Biochemist: The target is a DNA-binding MarR family transcriptional regulator from Parvularcula.

Target sequence: MEVDGKERQAQGVAQILTQLSRQVLEKREVDDLHAVQWSALRYFQRAGRRASTVMGLSRYLGNTTGSASRTAKSLLDRGLIRGEPARHDGRSVLFSLTKAGQAALQRDPLLDVVAALSVLESDELALLGDLLDKVQVAMTEARNGAV

Starting minibinder sequence: SLKNDVITKFREILAMSNYQDPKVMKLRKKVIKLLKKVDKEKDEKKKNKMLNKIMKLMKPHADYYWKDQ

Predicted starting complex, target first:
């Protein structure tokens, strides 16, 4: 029995998405950071004060607080982020980028993808964003229902 | 355009968010529903009023979770 044409199209798009993701993940940057460390730097660059915690990072990455803590510690040890006690809760640590962390993000491998996306028109970028949002919801719902 | 600004801000919020977060998903549903109403509206003055309402809706979420310039 022949495979559905829509299924073949989805397979092709999924392979293209994988190839694009690999280009970001397999790049060796001057700072020698892994993909999860780049994701954490991007997170702390944009996160507001209340969200700039191990808990906030864990929710963003979708991993355990133990894993997020190890990632944050690796960035601390590299001098890319710094921590301060929260004023109202002495047990929580609030993270922020150092000057070195801000400089490292200027070499973020994601920037190559941003530059490539600039070949698209504004309405094409908006449509792509809408379509990826739909796929993201579907993947999230499938993960919540997986054994 | 104002619509493109709204969509850009919306995408920025989602990009820094987790789709498992109920607050994020509630905001997402509301913004999408309102954007669909904007697409059906023929009066440009009413469209712009609706788009400004969406921008105001997103602002507390951005202020709470994300740095804003």
């Amino acid at each position: 029995m022949e495979v559905d044409g829509k299924e073949r199209q989805a397979q092709g798009v999924a392979q293209i998405l994988t190839q694009l993701s690999r280009q970001v993940l397999e790049k060796r940057e001057v700072d020698d950071l892994h993909a999860v460390q780049w994701s954490a730097l991007r997170y702390f660059q944009r996160a507001g004060r209340r969200a700039s915690t191990v808990m906030g990072l864990s929710r963003y990455l979708g991993n355990t607080t133990g894993s997020a803590s190890r990632t944050a510690k690796s960035l601390l040890d590299r001098g890319l982020i710094r921590g301060e006690p929260a004023r109202h809760d002495g047990r929580s640590v609030l993270f922020s980028l150092t000057k070195a962390g801000q400089a490292a993000l200027q070499r973020d491998p994601l920037l190559d993808v941003v530059a490539a996306l600039s070949v698209l028109e504004s309405d094409e970028l908006a449509l792509l964003g809408d379509l990826l949002d739909k796929v993201q919801v579907a993947m999230t719902e499938a993960r919540n229902g997986a054994v | 355009s104002l619509k493109n600004d709204v969509i850009t801000k919306f995408r920025e919020i989602l990009a820094m968010s987790n789709y498992q977060d109920p607050k994020v998903m509630k905001l997402r549903k509301k913004v999408i529903k309102l954007l669909k109403k904007v697409d059906k509206e023929k009066d440009e003055k009413k469209k712009n009023k609706m788009l400004n309402k969406i921008m105001k809706l997103m602002k507390p979420h951005a202020d709470y979770y994300w740095k804003d310039q």

Structural biologist: All structures and binding outcomes here come from computed models of the complex and their scoring, not from measurements.

Biochemist: What does Y19→T do to the binder in the first trial?

Structural biologist: The variant is predicted to bind more weakly, so the starting design remains the current lead. Y19, in a binder loop, hydrogen-bonds to the target's D133 and rests against that residue, Q136, V137 and T140. Threonine may be too short to span this helical surface, but the variant cannot be placed reliably on the target, so its contacts are unknown.

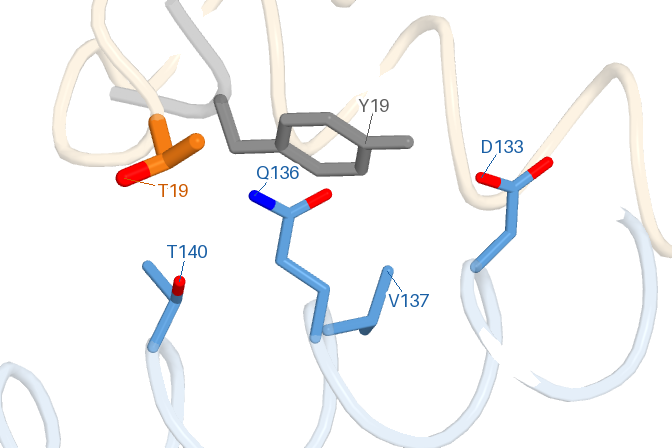
Y19→T near target D133, Q136, V137 and T140, with the old side chain gray, the new one orange and target residues blue. Each close-up shows one of several predicted models, with close polar atoms joined by dashes; the text follows the consensus of the predictions, so the two can differ.

Biochemist: And Y19→F, which keeps the ring?

Structural biologist: It is also inferior by the score and is set aside. Again the model settles on no trustworthy binding arrangement. Phenylalanine lacks only tyrosine's hydroxyl, which suggests that a polar tip matters here, perhaps for reaching target D133.

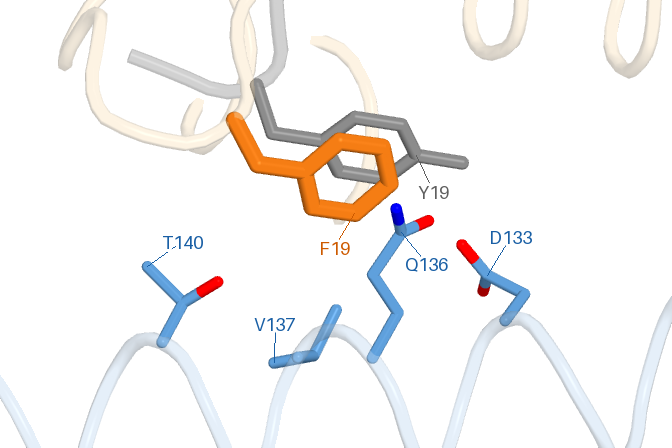
Y19→F beside target D133, Q136, V137 and T140.

Biochemist: How does E12→D + K67→Y fare?

Structural biologist: It scores about level with the current lead and is not kept. In the binder's first helix, E12 only grazes target R46, whereas D12 forms a salt bridge with it. In the binder's tail, K67 hydrogen-bonds to the backbone of target F44 and R46 and touches A47; tyrosine lies against G48 and R49 instead. A gain may offset a loss, or neither may matter much.

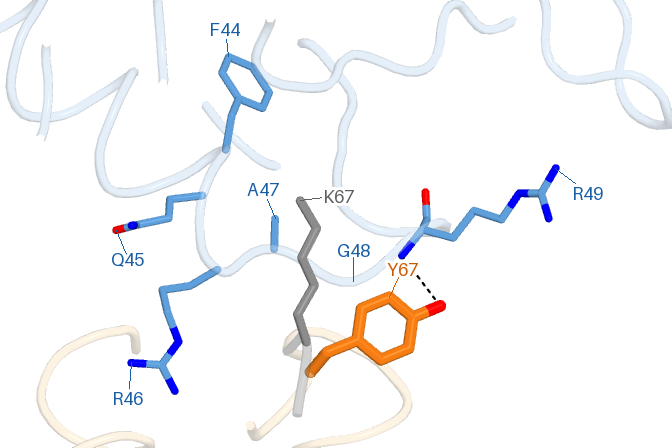
K67→Y with the target stretch from F44 to R49.

Biochemist: What about Y64→L, in the binder's third helix?

Structural biologist: Predicted binding is essentially unchanged, and tyrosine stays. Its ring lies against target R50, while leucine just brushes A51. That ring contact appears to contribute little.

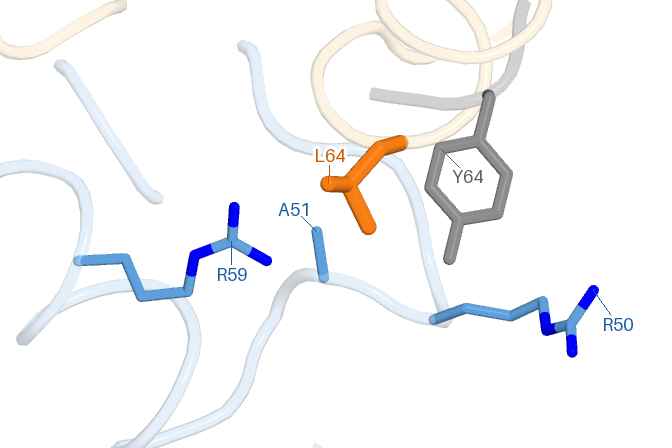
Y64→L near target R50, A51 and R59.

Biochemist: And R28→Y, in its second helix?

Structural biologist: The score is much the same, so arginine remains. Tyrosine keeps the contact with target V137 but gives up the packing and salt bridge with D133. The binder's R11 and L14 now engage D133, which may compensate. Meanwhile binder Y19 gains a backbone hydrogen bond to target T140, and binder Q20 lets go of T140 and N144.

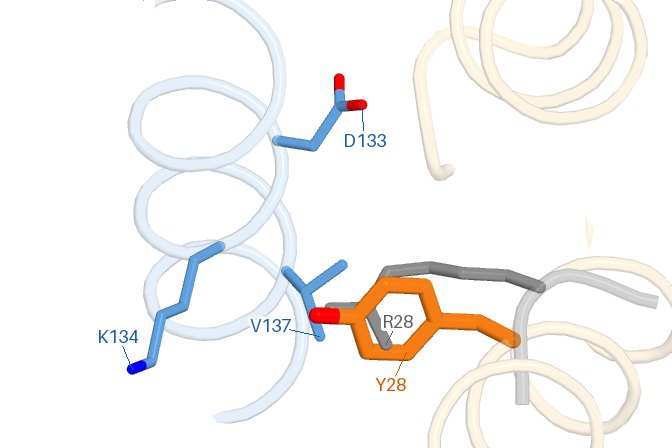
R28→Y beside target D133, K134 and V137.

Biochemist: What happens with K67→I?

Structural biologist: It roughly ties with the current lead and is not adopted. Isoleucine loses lysine's hydrogen bonds to the target backbone and scarcely reaches R46, while binder Q20 slips off target T140. Those tail hydrogen bonds seem dispensable in this design.

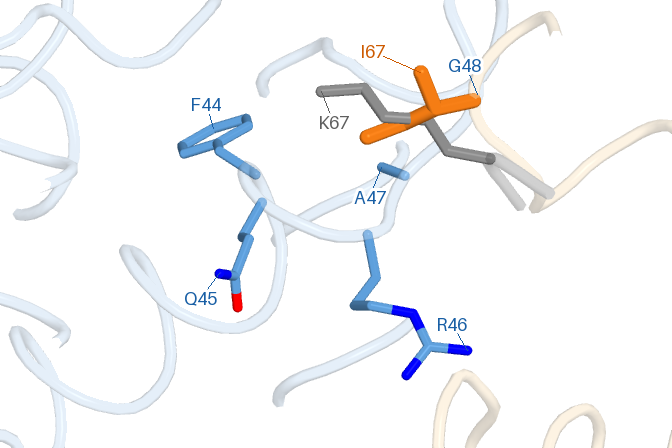
K67→I with target residues F44 through G48.

Biochemist: And K67→M?

Structural biologist: Again predicted binding hardly moves, and lysine stays. Methionine preserves the backbone-to-backbone hydrogen bond with target R46, which needs no particular side chain, but loses the contacts with F44 and A47. A positive charge is apparently unnecessary here.

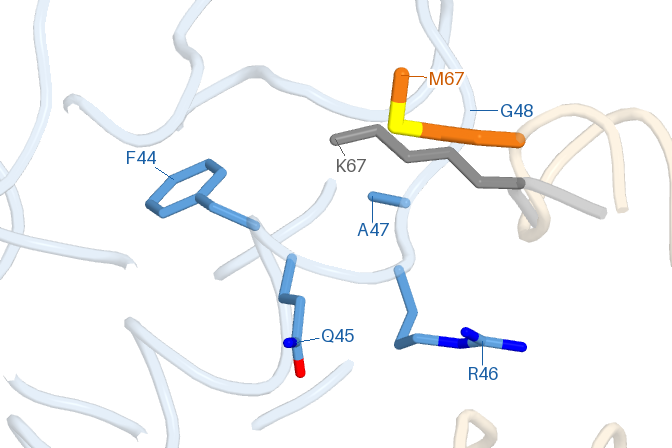
K67→M alongside target F44, R46 and A47.

Biochemist: What comes of I32→K + K67→Y?

Structural biologist: The pair is comparable by the score, and neither is carried forward. In the binder's second helix, lysine turns I32's marginal contact with target D133 into a salt bridge. Y67 again trades the tail's hydrogen bonds for packing against target G48 and R49. Binder R11 and Q20 also lose their packing with target G129 and T140, respectively. The new bridge may add little because binder R28 already pairs with D133.

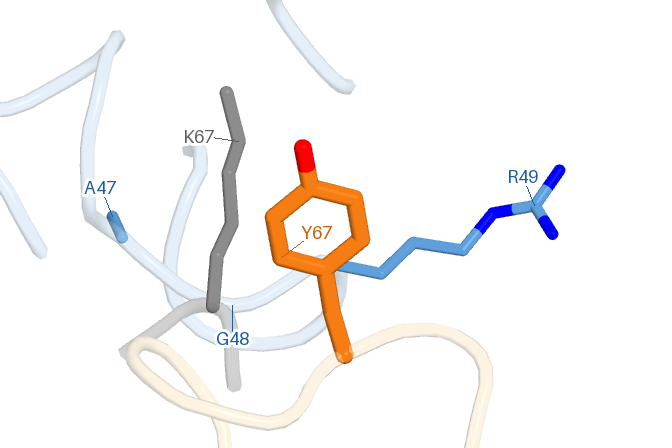
K67→Y near target A47, G48 and R49, with the old binder laid onto the new pose.

Biochemist: How about I7→K + W66→L?

Structural biologist: This variant is predicted to bind more tightly and becomes the current lead. In the binder's first helix, I7 hardly meets target A126, whereas lysine makes a salt bridge with D130. In the tail, W66 leans on target R46, while leucine only skims R46, A47 and G48.

Elsewhere, binder M25 gains contact with target T140, and binder R28 hydrogen-bonds to Q136. Binder Y19 loses its contacts with target D133 and V137, so its hydrogen bond is not essential in this setting. The new charge pair is a plausible benefit, but neither substitution is tried alone, so neither can take the credit.

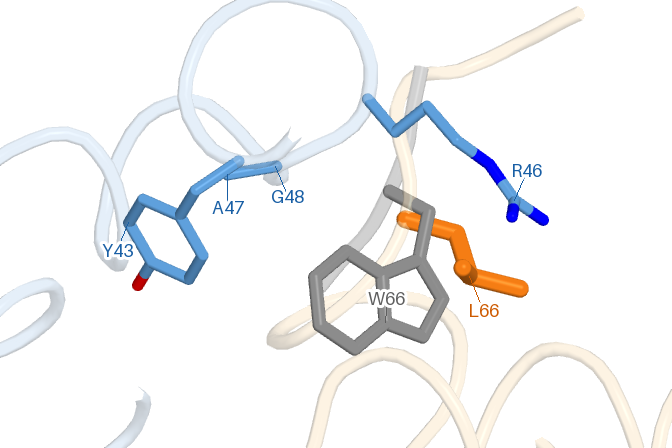
W66→L beside target Y43, R46, A47 and G48.

Biochemist: On that background, what does Y19→R do?

Structural biologist: It is superior by the score and is carried forward. Tyrosine at this stage rests only on target Q136. Arginine forms a salt bridge with D133, hydrogen-bonds to Q136 and lies along Q136 and T140. Nearby, binder Q20 gains a hydrogen bond to target N144, binder M25 shifts from T140 to V137, and binder R28 exchanges its bond to Q136 for packing against D133. Taken with threonine and phenylalanine, this suggests the position favors a long side chain ending in a hydrogen-bond donor.

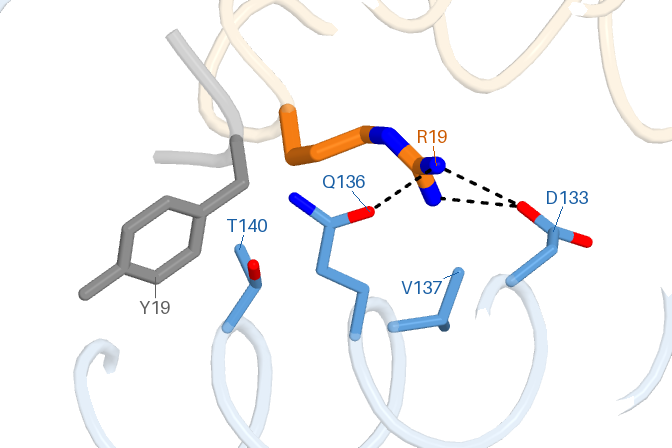
Y19→R with target D133, Q136, V137 and T140.

Biochemist: What is the effect of M16→Y, in the binder's first helix?

Structural biologist: The variant is predicted to bind far more weakly, so methionine stays. M16 nestles against target Y43, R46 and A47, and tyrosine retains only R46. Binder L66 gains contact with R46, but binder K9 comes close to that same positive residue, and binder R19 loses target T140. A rigid ring probably fits poorly where a flexible chain can adapt.

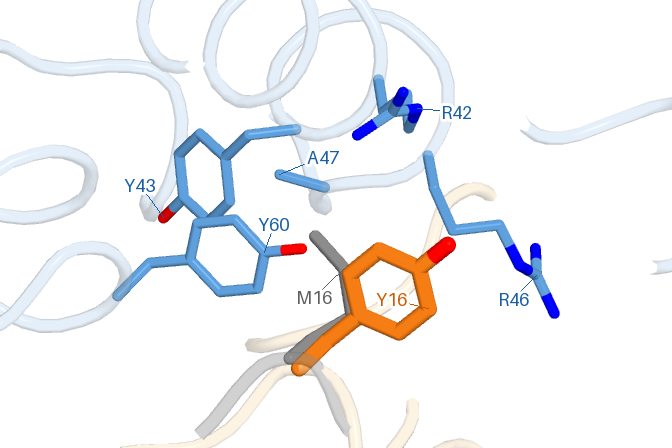
M16→Y among target R42, Y43, R46, A47 and Y60.

Biochemist: And R11→H, in the same helix?

Structural biologist: By the score it is far superior, and it joins the current lead. Arginine has a salt bridge with target D130, touches G129 and hydrogen-bonds to the backbone of A126. Histidine sits against A126, G129 and D130, hydrogen-bonding to both the side chain and backbone of D130. Binder N4 also gains a hydrogen bond to target S122, while binder L14 and R19 settle against target D133 and V137, respectively. The compact ring probably suits the shallow surface left by alanine and glycine, letting the helices fit more snugly.

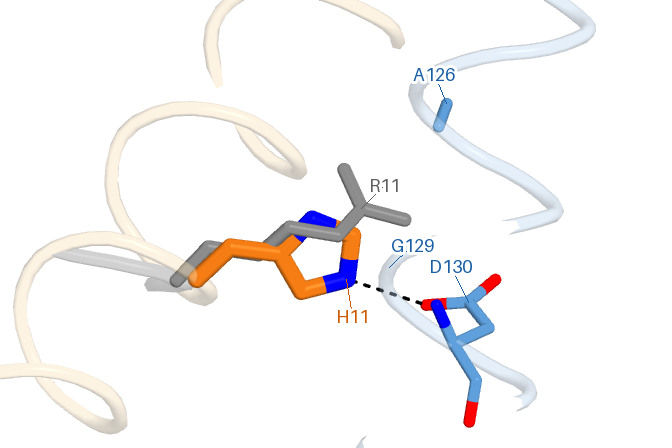
R11→H beside target A126, G129 and D130.

Biochemist: Back in the binder's tail, how does K67→P fare?

Structural biologist: It is predicted to bind more weakly and is dropped. Proline touches target R46 but loses lysine's backbone hydrogen bond to it, and binder R19 and Q20 lose packing with target V137 and T140, respectively. Isoleucine loses that bond without penalty in an earlier design, so proline's restriction of the backbone may be the greater problem.

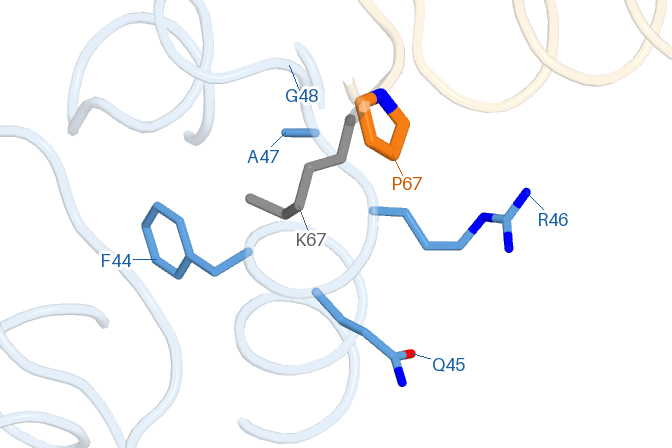
K67→P with target residues F44 through G48.

Biochemist: What about L14→K, in the binder's first helix?

Structural biologist: That is inferior by the score, and leucine remains. L14 lies against target D133; lysine forms a salt bridge with it and hydrogen-bonds to Q136. However, binder R19 loses its own bridge to D133, binder H11 leaves target A126, and binder N18 loses its hydrogen bond to the backbone of target R59. Lysine seems to compete for an acid that already has partners.

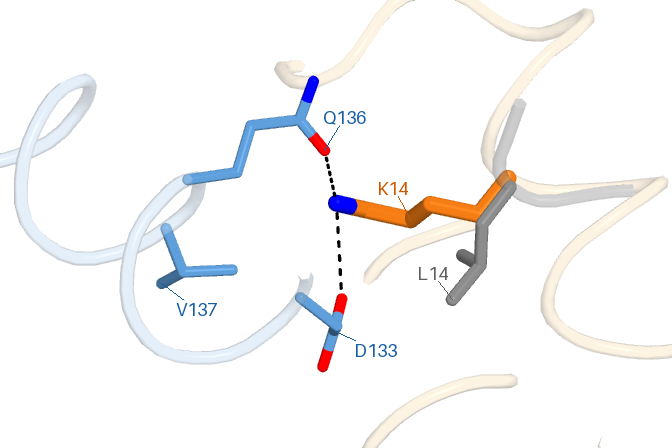
L14→K near target D133, Q136 and V137.

Biochemist: What does L66→Y + K67→W give?

Structural biologist: A design predicted to bind much more weakly, so neither is kept. Y66 rests on target R46, which leucine only skims, and W67 lies against target G48, giving up the backbone bond to R46. Farther off, binder K7 gains packing with target D130, but binder N4 and R19 lose S122 and V137, respectively. Adjacent bulky rings may shift the binder's seating, though this trial cannot separate their effects.

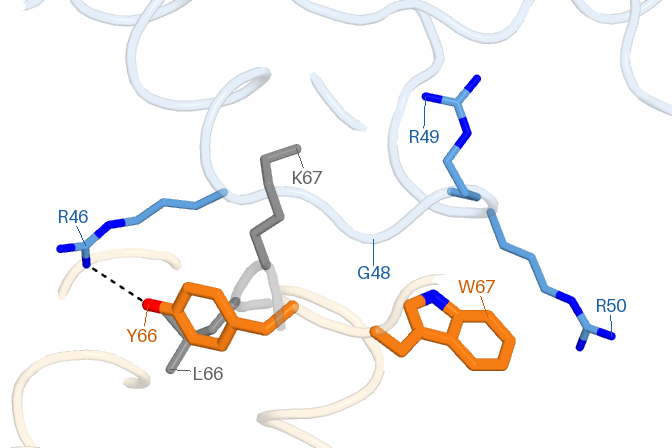
L66→Y + K67→W near target R46, G48, R49 and R50, with the old binder laid onto the new pose.

Biochemist: How does L14→Y compare with the current lead?

Structural biologist: It is far inferior by the score and is set aside. Tyrosine makes only glancing contact with target D133, where leucine fits closely. Binder K67 gains packing with target R46, but binder H11, N18 and R19 lose contacts with target A126, R59 and T140, respectively. Since lysine disturbs H11 and N18 too, leucine's moderate size and nonpolar surface may help keep the surrounding interface aligned.

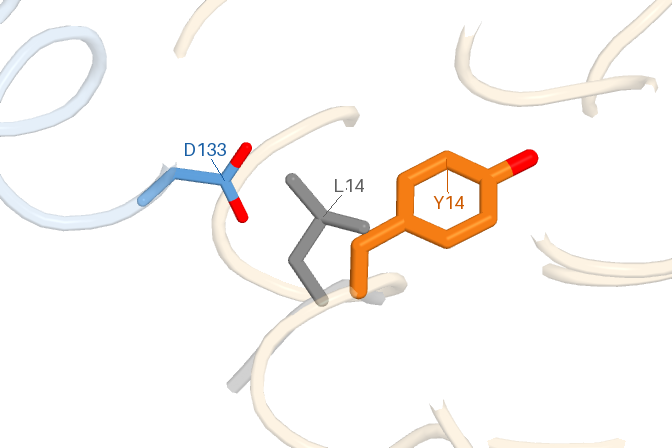
L14→Y beside target D133.

Biochemist: And M16→V?

Structural biologist: Predicted binding is far weaker, so methionine is retained. Valine scarcely reaches target Y43, R46 and Y60, and methionine's close fit against Y43, R46 and A47 is gone. Together with tyrosine, this implies that hydrophobicity alone is insufficient: the site seems to need both reach and flexibility.

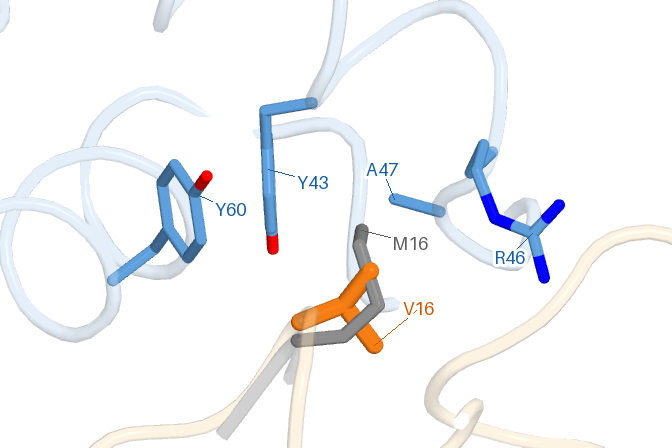
M16→V among target Y43, R46, A47 and Y60.

Biochemist: What does D63→Y do in the binder's third helix?

Structural biologist: It leaves the score about where it is and is not adopted. Either residue merely grazes target G48, so the position probably matters little. Binder R19 and Q20 lose packing with target V137 and T140, respectively, at no evident cost.

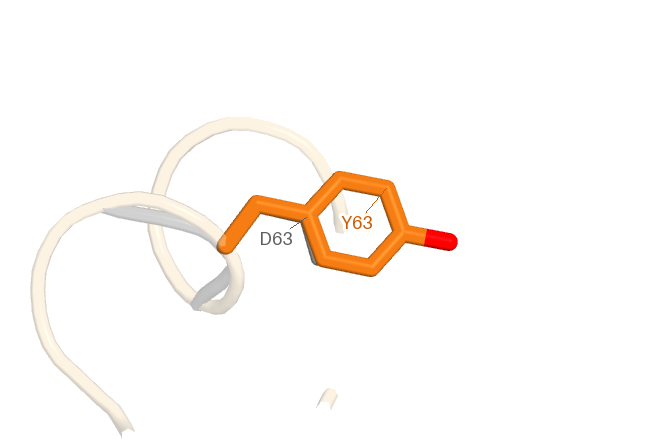
D63→Y, with no target residue close enough to be drawn.

Biochemist: And E12→D on its own?

Structural biologist: It is predicted to bind about equally well, and glutamate stays. In the current lead, E12 already forms a salt bridge with target R46, and aspartate preserves it. Either acid appears able to reach.

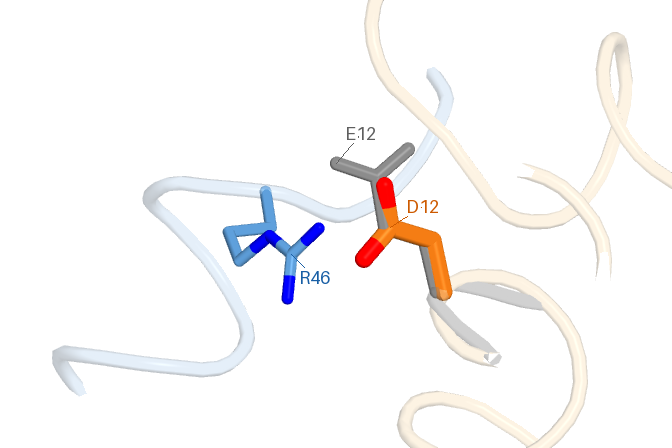
E12→D beside target R46.

Biochemist: Which design ranks highest overall?

Structural biologist: The one carrying I7→K + R11→H + Y19→R + W66→L. It is predicted to bind far more tightly than the starting design, and its interface is modelled with confidence.

Final sequence: SLKNDVKTKFHEILAMSNRQDPKVMKLRKKVIKLLKKVDKEKDEKKKNKMLNKIMKLMKPHADYYLKDQ

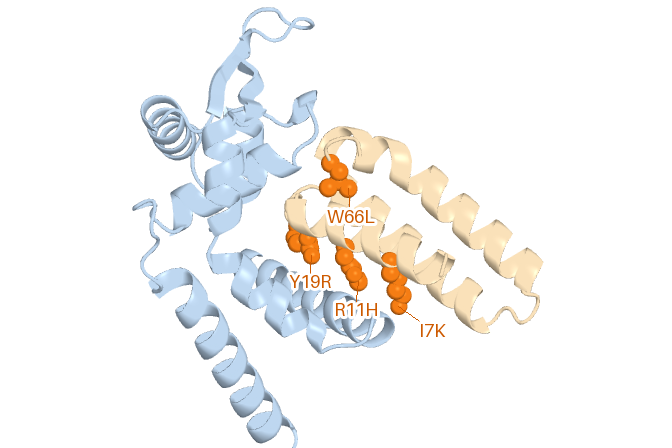
The whole final complex, with the target pale blue, the binder pale orange and the side chains that differ from the start as orange spheres.

Biochemist: So what does this target want from a binder?

Structural biologist: Along the target helix bearing D130 and D133, the predictions favor well-placed positive charges and a close fit. The binder does best with a compact, hydrogen-bonding histidine at 11, a medium-sized nonpolar leucine at 14 and a long, positive arginine at 19. Lysine at 7 pairs with target D130, though its benefit is seen only together with leucine at 66. Against target Y43, R46 and A47, the preference is for a slender, flexible methionine at binder position 16.

Binder positions 12, 28, 63 and 64 tolerate the replacements tried, and 67 accepts several. The predictions argue against threonine or phenylalanine at 19, tyrosine or valine at 16, tyrosine or a competing lysine at 14, proline at 67, and bulky rings at 66 and 67 together. They favor an added salt bridge only in some settings, so weigh each against the contacts it displaces.